# A nanobody against PurS, side chain by side chain

Our target is bacterial PurS, a subunit of phosphoribosylformylglycinamidine synthase: MKKWTVILEIFLKEGIFDPQGKTVKDALHNLGFKEVEEVRIGKVLKIDILGENKEEIISKVKKMSEIFLANPVTEDFVIRVEE

Our starting nanobody is: EVQLVESGGGLVQAGGSLRLFCAASGFTVDNYVVAWLRQAPGKRREWVADIKANGNTKYADSVKDRFTISRDNAKNTVSLQMNSLKPEDTAIYFCARSEVVIAGPHVLPPEDYDYWGQGTQVTVSS

Folding the sequences together gives this model.
């Protein structure tokens, strides 16, 4: 068993309205950054997990993402394993 | 050990069909981005199609509606069905895998693929 660090990025699918992103964009425009076309907000999870090998932990984190950590209707995700 | 082995290439007349197979070992094909890329003589490798961890597929405009990427998780293989082949499709076709897991529509450039097969030659005669 080894300790693995997994970076999971979760973000809204294209076409899903992001009110927090719109609020940030509006604030940036008010600060003079009018060139900002869009802001999209997501989550980054740093997951420390015990496992025997890289394939095992990727399969587990993918499943965690599919059933709990990400909403499959509204969100996409990316998984990276830190080496 | 991660390995990718392509098969199914050959000579075919224009308008014909071929099916390429990529046998994977050392990883589970449904966890990673797996792609087909091709290299014609004197040209750079170009991305052709990919399949993502969540099953999303994407295609280059030049092959859209003619090629279909699919995977068989039980056999741990990815395949590329190529229909209505043109002489312009002549190339060495490579199966490749990224270290990154993507559940979404993102397309990776060729330099972001970490593991490659040896390639299989597809030749389309006019």
């Amino acid at each position: 068993m080894k300790k693995w660090t997994v970076i999971l990025e979760i973000f809204l699918k294209e076409g899903i309205f992001d009110p927090q992103g719109k609020t940030v964009k509006d604030a940036l425009h008010n600060l003079g950054f009018k060139e900002v076309e869009e802001v999209r907000i997501g989550k980054v999870l740093k997951i420390d997990i015990l496992g025997e090998n890289k394939e095992e932990i990727i399969s587990k984190v993918k499943k965690m993402s599919e059933i709990f950590l990400a909403n499959p209707v509204t969100e996409d995700f990316v998984i990276r394993v830190e080496e | 050990e991660v390995q990718l082995v392509e098969s199914g290439g050959g000579l075919v007349q224009a308008g014909g069909s071929l099916r390429l197979f990529c046998a994977a070992s050392g990883f589970t094909v449904d966890n990673y981005v797996v792609a087909w890329l091709r290299q014609a003589p004197g040209k750079r490798r170009e991305w052709v199609a990919d399949i993502k961890a969540n099953g999303n597929t994407k295609y280059a405009d030049s092959v859209k509606d003619r090629f279909t990427i699919s995977r068989d998780n039980a056999k741990n293989t990815v395949s590329l069905q190529m229909n209505s082949l043109k002489p312009e499709d002549t190339a060495i076709y490579f199966c490749a895998r990224s270290e990154v897991v993507i559940a979404g529509p993102h397309v990776l450039p060729p330099e972001d693929y970490d593991y490659w097969g040896q390639g299989t030659q597809v030749t389309v005669s006019s």

The target site has two parts: a helical surface carrying Lys54, Glu55, Ile58 and Lys62, and a strand running from Asp76 to Arg80. The binder's CDR1 loop meets the helix, while its CDR3 loop pairs with the strand, backbone to backbone. Numbering is sequential along each chain and follows no antibody scheme.

Every structure and binding change here is computed, and none is confirmed by measurement. We compare each candidate with the working design, the best so far.

## 1. Position 104

We begin in CDR3 with glycine 104 to histidine. The glycine just grazes target Asp76. Introduced into this binder, histidine is a predicted setback for binding. No reliable bound arrangement emerges; perhaps the loop needs glycine's small size or flexibility.

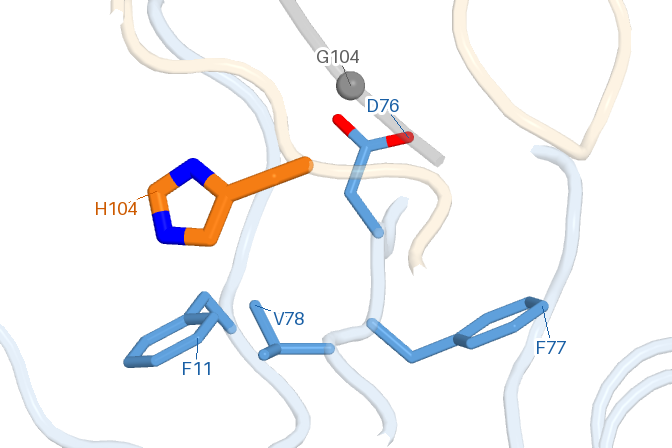
Glycine 104 to histidine, with the old residue gray, the new one orange, and target Phe11, Asp76, Phe77 and Val78 blue. Only one of the repeated predictions is pictured each time, with dashes for its possible hydrogen bonds; a bond that most other predictions lack is treated as absent in the text.

## 2. Positions 31 and 103

Next come asparagine 31 to aspartate and alanine 103 to leucine. The asparagine touches target Ile58 and hydrogen-bonds to Ser59; the alanine rests against target Phe77, with their backbones hydrogen-bonded. This variant gives a large predicted affinity loss. Its placement is uncertain, and we cannot separate the two effects.

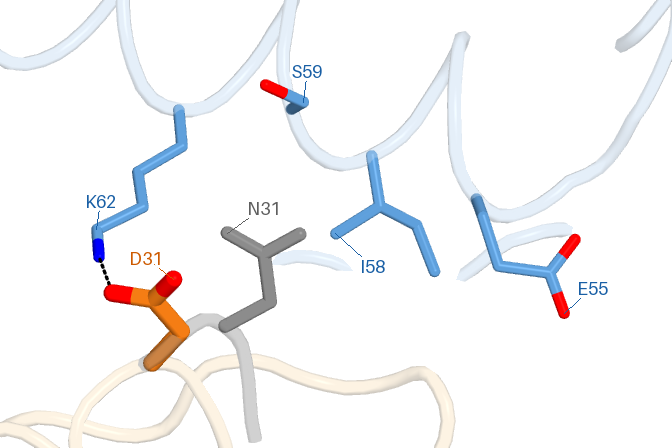
Asparagine 31 to aspartate, with target Glu55, Ile58, Ser59 and Lys62.

## 3. Positions 106 and 112

Now take histidine 106 to glutamine and aspartate 112 to glutamate. Neither original CDR3 residue touches the target consistently. What the pair does to predicted binding is strengthen it, so both join the working design.

Gln106 lies against target Phe11, and Glu112 forms a salt bridge with target Arg80, although binder Thr28 loses its backbone hydrogen bond to target Glu55. Glutamate's extra carbon plausibly supplies the reach, but either substitution could explain the gain.

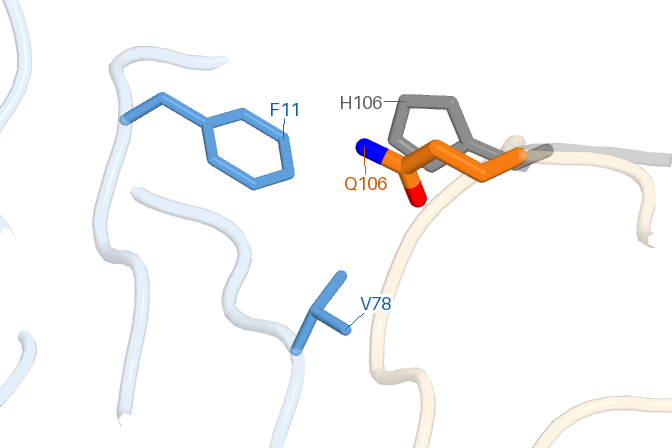
Histidine 106 to glutamine, with target Phe11 and Val78.

## 4. Positions 30 and 112

Here we have aspartate 30 to glutamate and glutamate 112 to leucine. In CDR1, Asp30 hydrogen-bonds through its backbone to target Lys62, while Glu112 pairs with target Arg80. The combination seems to diminish computed affinity sharply, leaving no dependable pose. Leucine cannot form the salt bridge, which is one possible cause.

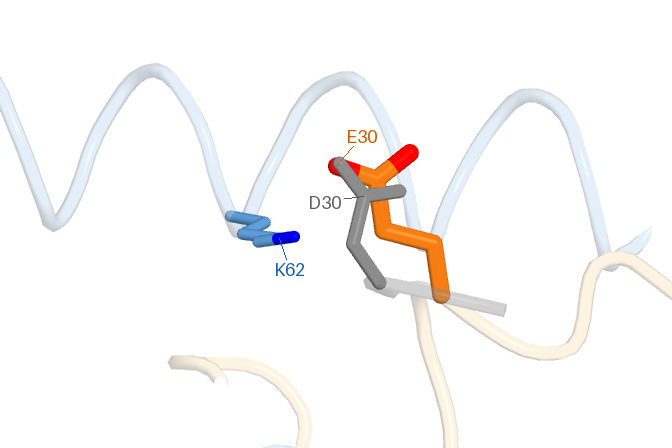
Aspartate 30 to glutamate, with target Lys62.

## 5. Position 99

Consider glutamate 99 to tyrosine, where CDR3 makes a salt bridge with target Lys54. In this binder, tyrosine is a major predicted setback. The complex becomes uncertain, probably because a bulky neutral ring cannot replace the lysine's charged partner.

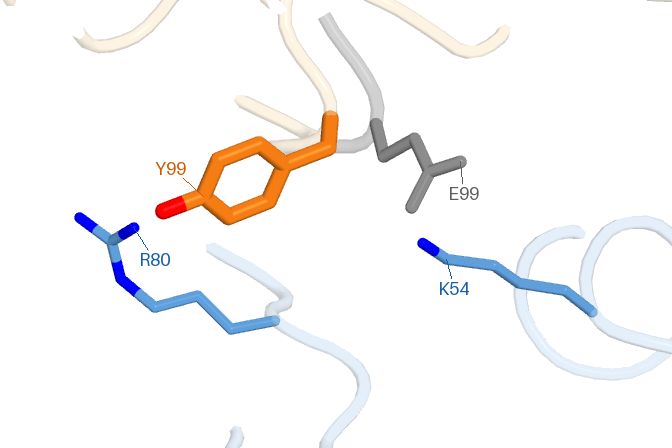
Glutamate 99 to tyrosine, with target Lys54 and Arg80.

## 6. Positions 53 and 103

This candidate combines alanine 53 to lysine, in CDR2, with alanine 103 to isoleucine. Ala53 brushes target Lys62, and Ala103 holds target Phe77. The result is a predicted affinity loss.

Ile103 keeps the alanine's contacts, and Lys53 finds no steady partner. Meanwhile, binder Asp30 loses its hydrogen bond to target Lys62, and binder Asn31 loses those to Ser59 and Lys62. Repulsion between the lysines, or added bulk at the strand, may shift CDR1.

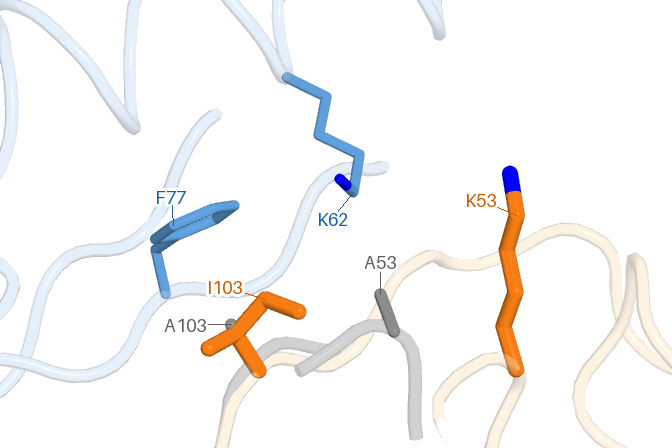
Alanine 103 to isoleucine and alanine 53 to lysine, with target Lys62 and Phe77.

## 7. Positions 103 and 108

Alanine 103 to methionine comes with leucine 108 to aspartate. The alanine sits against target Phe77; the leucine, further along CDR3, has no lasting target contact. Their predicted effect is to weaken binding greatly. We get no trustworthy pose, and either crowding by methionine or the added charge might be responsible.

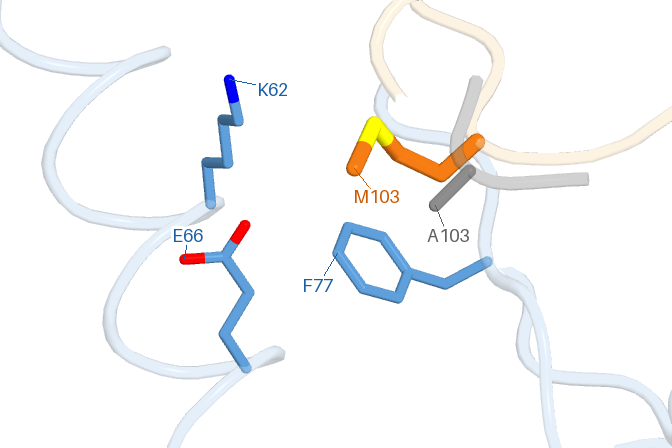
Alanine 103 to methionine, with target Lys62, Glu66 and Phe77.

## 8. Positions 102 and 103

What about isoleucine 102 to phenylalanine with alanine 103 to valine? The original residues lie against target Val78 and Phe77, respectively. The pair seems to cut predicted affinity severely, and the binder has no clear placement. Both side chains grow, so they may hold the paired backbones apart.

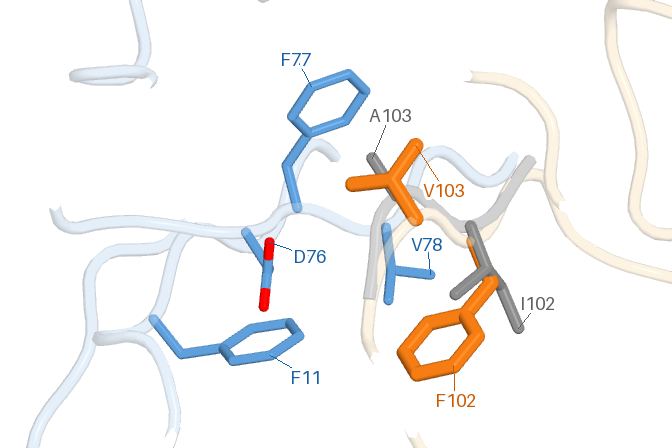
Alanine 103 to valine and isoleucine 102 to phenylalanine, with target Phe11, Asp76, Phe77 and Val78.

## 9. Position 104

We return to the light contact with target Asp76, through glycine 104 to asparagine. Introduced here, asparagine is a large setback for modelled binding. As with histidine, the pose is unresolved, suggesting that this spot needs little bulk or backbone angles that come easily to glycine.

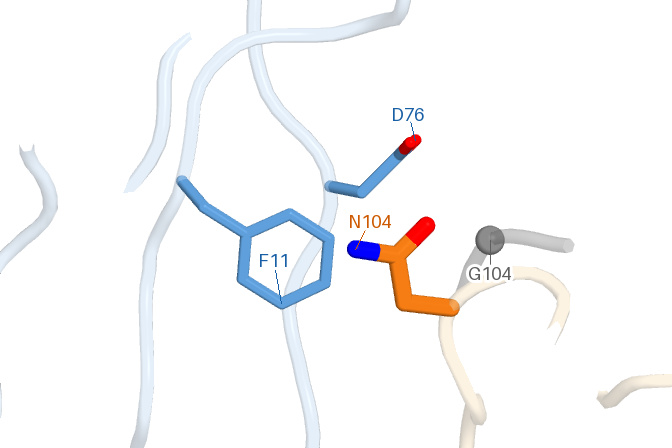
Glycine 104 to asparagine, laid onto the earlier design's pose, with target Phe11 and Asp76.

## 10. Positions 30 and 101

Now aspartate 30 to tryptophan accompanies valine 101 to glutamine. The Asp30 backbone bonds to target Lys62, while Val101 meets target Ile79 through both packing and backbone pairing. This variant shows a steep predicted affinity loss, with no convincing complex. A polar amide may suit that greasy contact poorly, although tryptophan could contribute too.

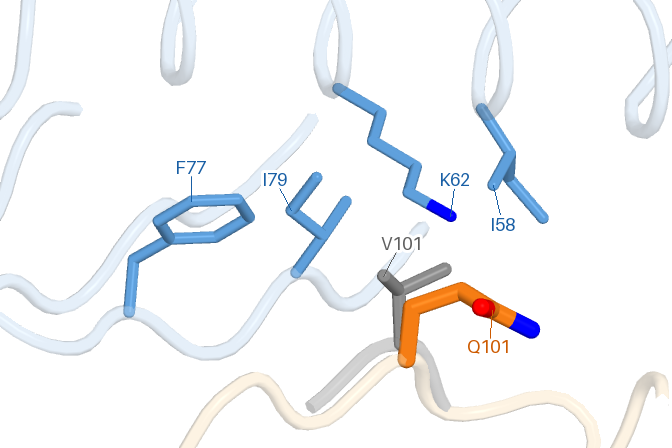
Valine 101 to glutamine, with target Ile58, Lys62, Phe77 and Ile79.

## 11. Position 109

Proline 109 to aspartate alters a CDR3 residue with no regular target partner. What it does to computed binding is weaken it. Aspartate has no partner either, so contacts do not explain this. Proline may help shape the loop.

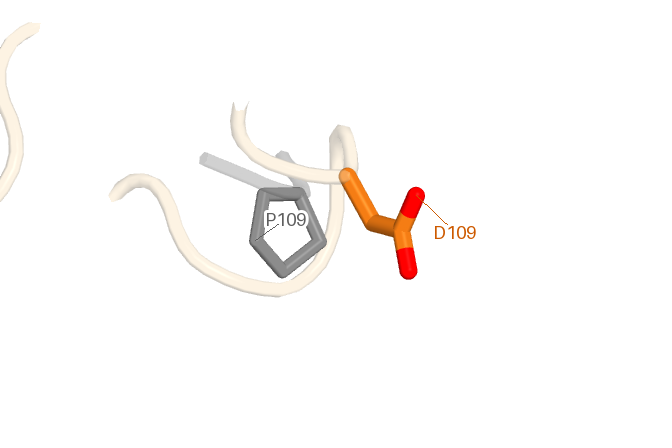
Proline 109 to aspartate, with no target residue close enough to draw.

## 12. Position 101

Valine 101 to glycine removes the side chain resting on target Ile79. This seems to diminish predicted affinity greatly, and no reliable pose remains. Glycine can still make backbone hydrogen bonds, so valine's hydrophobic surface and preference for strands probably matter.

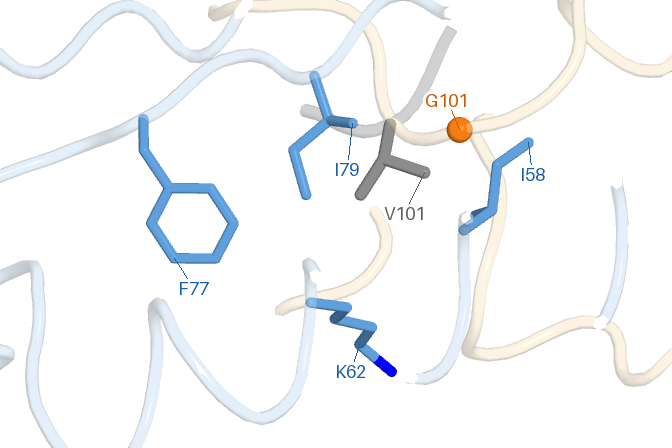
Valine 101 to glycine, laid onto the earlier design's pose, with target Ile58, Lys62, Phe77 and Ile79.

## 13. Position 99

Glutamate 99 to aspartate shortens the acid paired with target Lys54. In this binder, it is a predicted improvement, and we carry it forward.

Asp99 keeps the salt bridge and also nestles against the lysine. That closer fit may outweigh two losses in CDR1: the backbone bond from Asp30 to target Lys62, and the hydrogen bond from Asn31 to target Ser59.

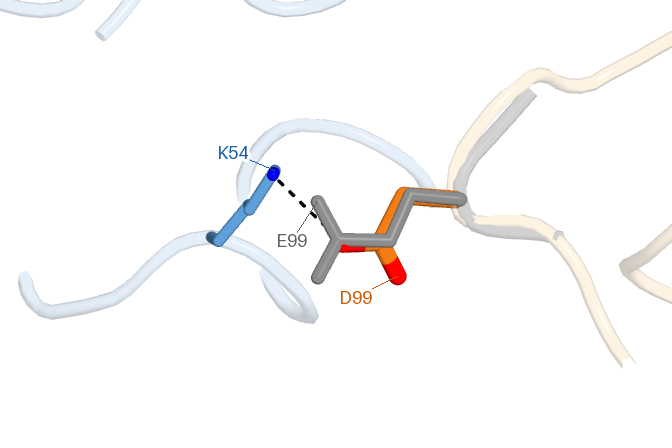
Glutamate 99 to aspartate, with target Lys54.

## 14. Position 30

Here is aspartate 30 to glutamate alone, at a position that now only skims target Lys62. The variant gives roughly equal predicted affinity, so Asp30 stays. Glutamate makes no steady contact. This points toward Leu112 as the trouble in candidate 4, though the working design has since changed.

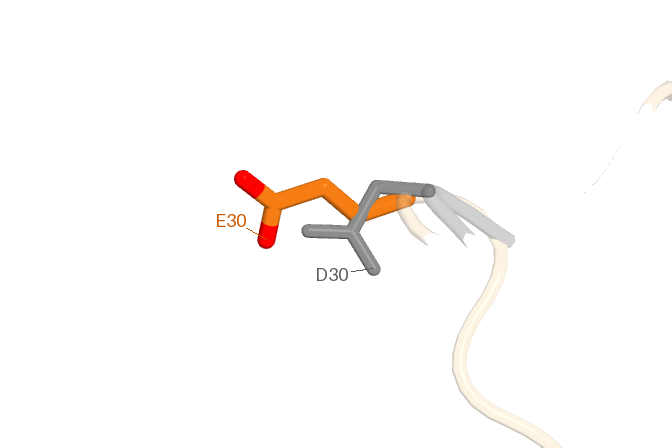
Aspartate 30 to glutamate, with no target residue near enough to show.

## 15. Position 32

Tyrosine 32 to lysine replaces a CDR1 ring that touches target Glu55 and Ile58 and hydrogen-bonds to the glutamate. Its predicted effect is to leave binding about as it is, and we keep tyrosine. Lysine forms a salt bridge with Glu55, which may compensate for the ring's lost contacts.

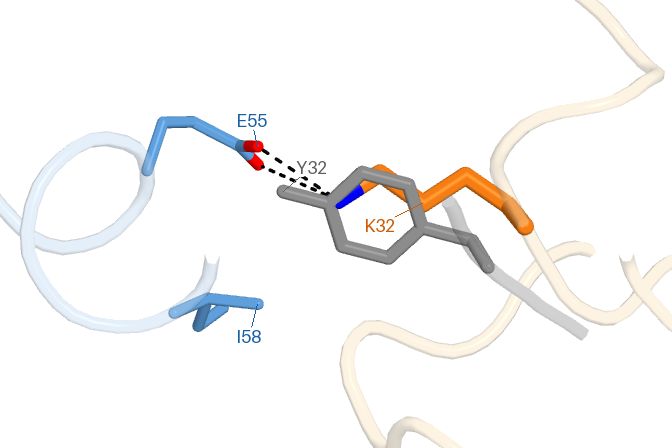
Tyrosine 32 to lysine, with target Glu55 and Ile58.

## 16. Position 99

Next is aspartate 99 to proline, at the close salt bridge with target Lys54. Proline seems to reduce modelled affinity drastically. It merely grazes target Ile79, and binder Glu112 loses its bridge to target Arg80. CDR1 regains some contacts, but apparently these cannot make up for both charge pairs.

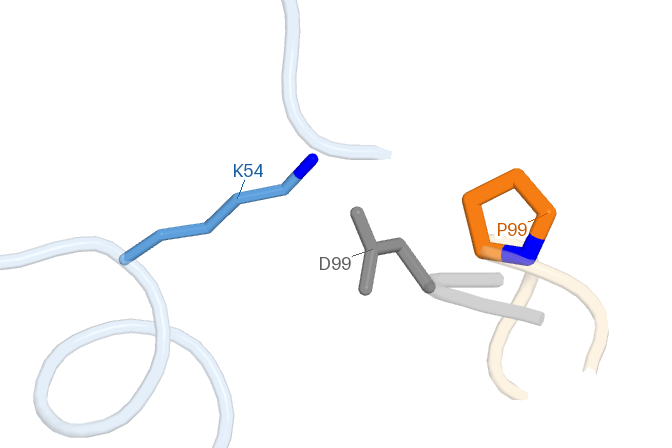
Aspartate 99 to proline, with target Lys54.

## 17. Positions 99 and 102

Take aspartate 99 to tyrosine with isoleucine 102 to leucine, changing the partners of target Lys54 and Val78. Together they are a severe setback for predicted binding, with no credible pose. The missing acid is the likelier cause, given candidate 5, but leucine's own effect is unknown.

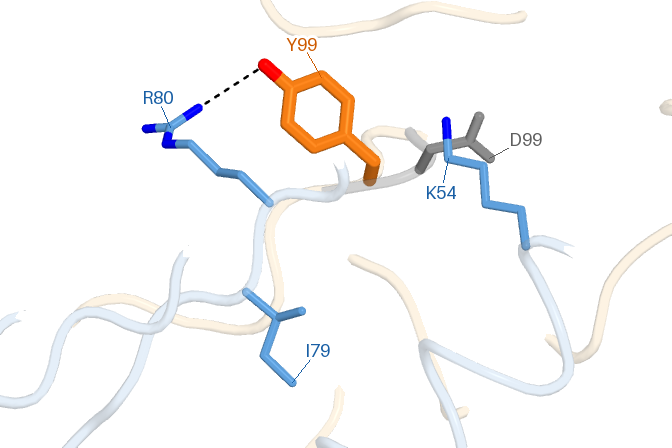
Aspartate 99 to tyrosine, with target Lys54, Ile79 and Arg80.

## 18. Positions 31 and 54

Now consider asparagine 31 to aspartate and asparagine 54 to aspartate. Binder Asn31 hydrogen-bonds to target Lys62; binder Asn54, in CDR2, has no consistent contact. This variant brings a predicted affinity gain, and both substitutions stay.

Asp31 forms a salt bridge with Lys62, while Asp54 remains without a target partner. The bridge is a plausible reason, though neither substitution is tested alone. Asp31 also appears in candidate 2, making Leu103 the stronger suspect there.

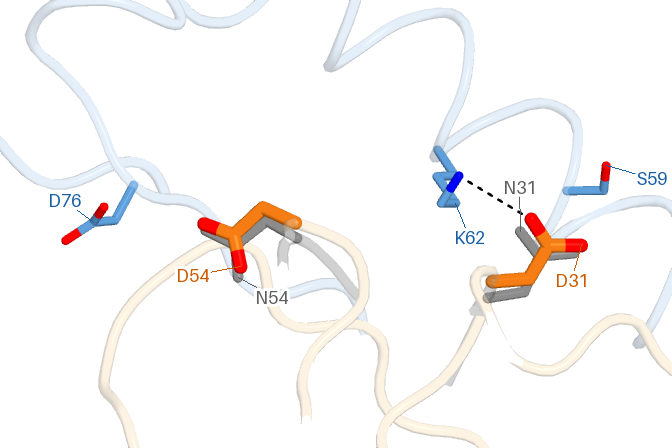
Asparagine 31 to aspartate and asparagine 54 to aspartate, with target Ser59, Lys62 and Asp76.

## What PurS wants from a binder

The best design carries Asp31, Asp54, Asp99, Gln106 and Glu112. Its interface is confidently modelled, and its predicted binding is far better than the starting design's.

Its sequence is: EVQLVESGGGLVQAGGSLRLFCAASGFTVDDYVVAWLRQAPGKRREWVADIKADGNTKYADSVKDRFTISRDNAKNTVSLQMNSLKPEDTAIYFCARSDVVIAGPQVLPPEEYDYWGQGTQVTVSS

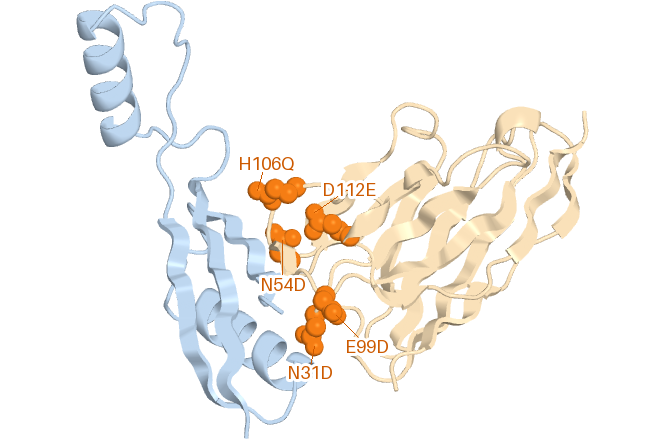
The whole final complex, with the target pale blue, the binder pale orange, and side chains that differ from the start as orange spheres.

The predictions favor a hydrophobic CDR3 stretch laid along the target strand. Binder Val101 and Ala103 pair backbones with target Ile79 and Phe77, while binder Val100 rests on target Arg80. Binder Ile102 and, in this final model, Gln106 cover target Val78.

Around that core, they favor complementary charges: binder Asp31 with target Lys62, binder Arg97 with target Glu55, and binder Glu112 with target Arg80. The clearest case is a short acid at binder position 99 facing target Lys54, even with the like-charged Glu55 nearby. At binder position 32, either tyrosine or lysine can serve Glu55.

They argue against removing the acid at 99, stripping the side chain from Val101, or replacing Gly104 or Pro109. Alanine also looks safest at 103, although every larger residue there comes with a second substitution. The favored binder stays compact where the backbones meet and offers acids to the target's surrounding positive charges.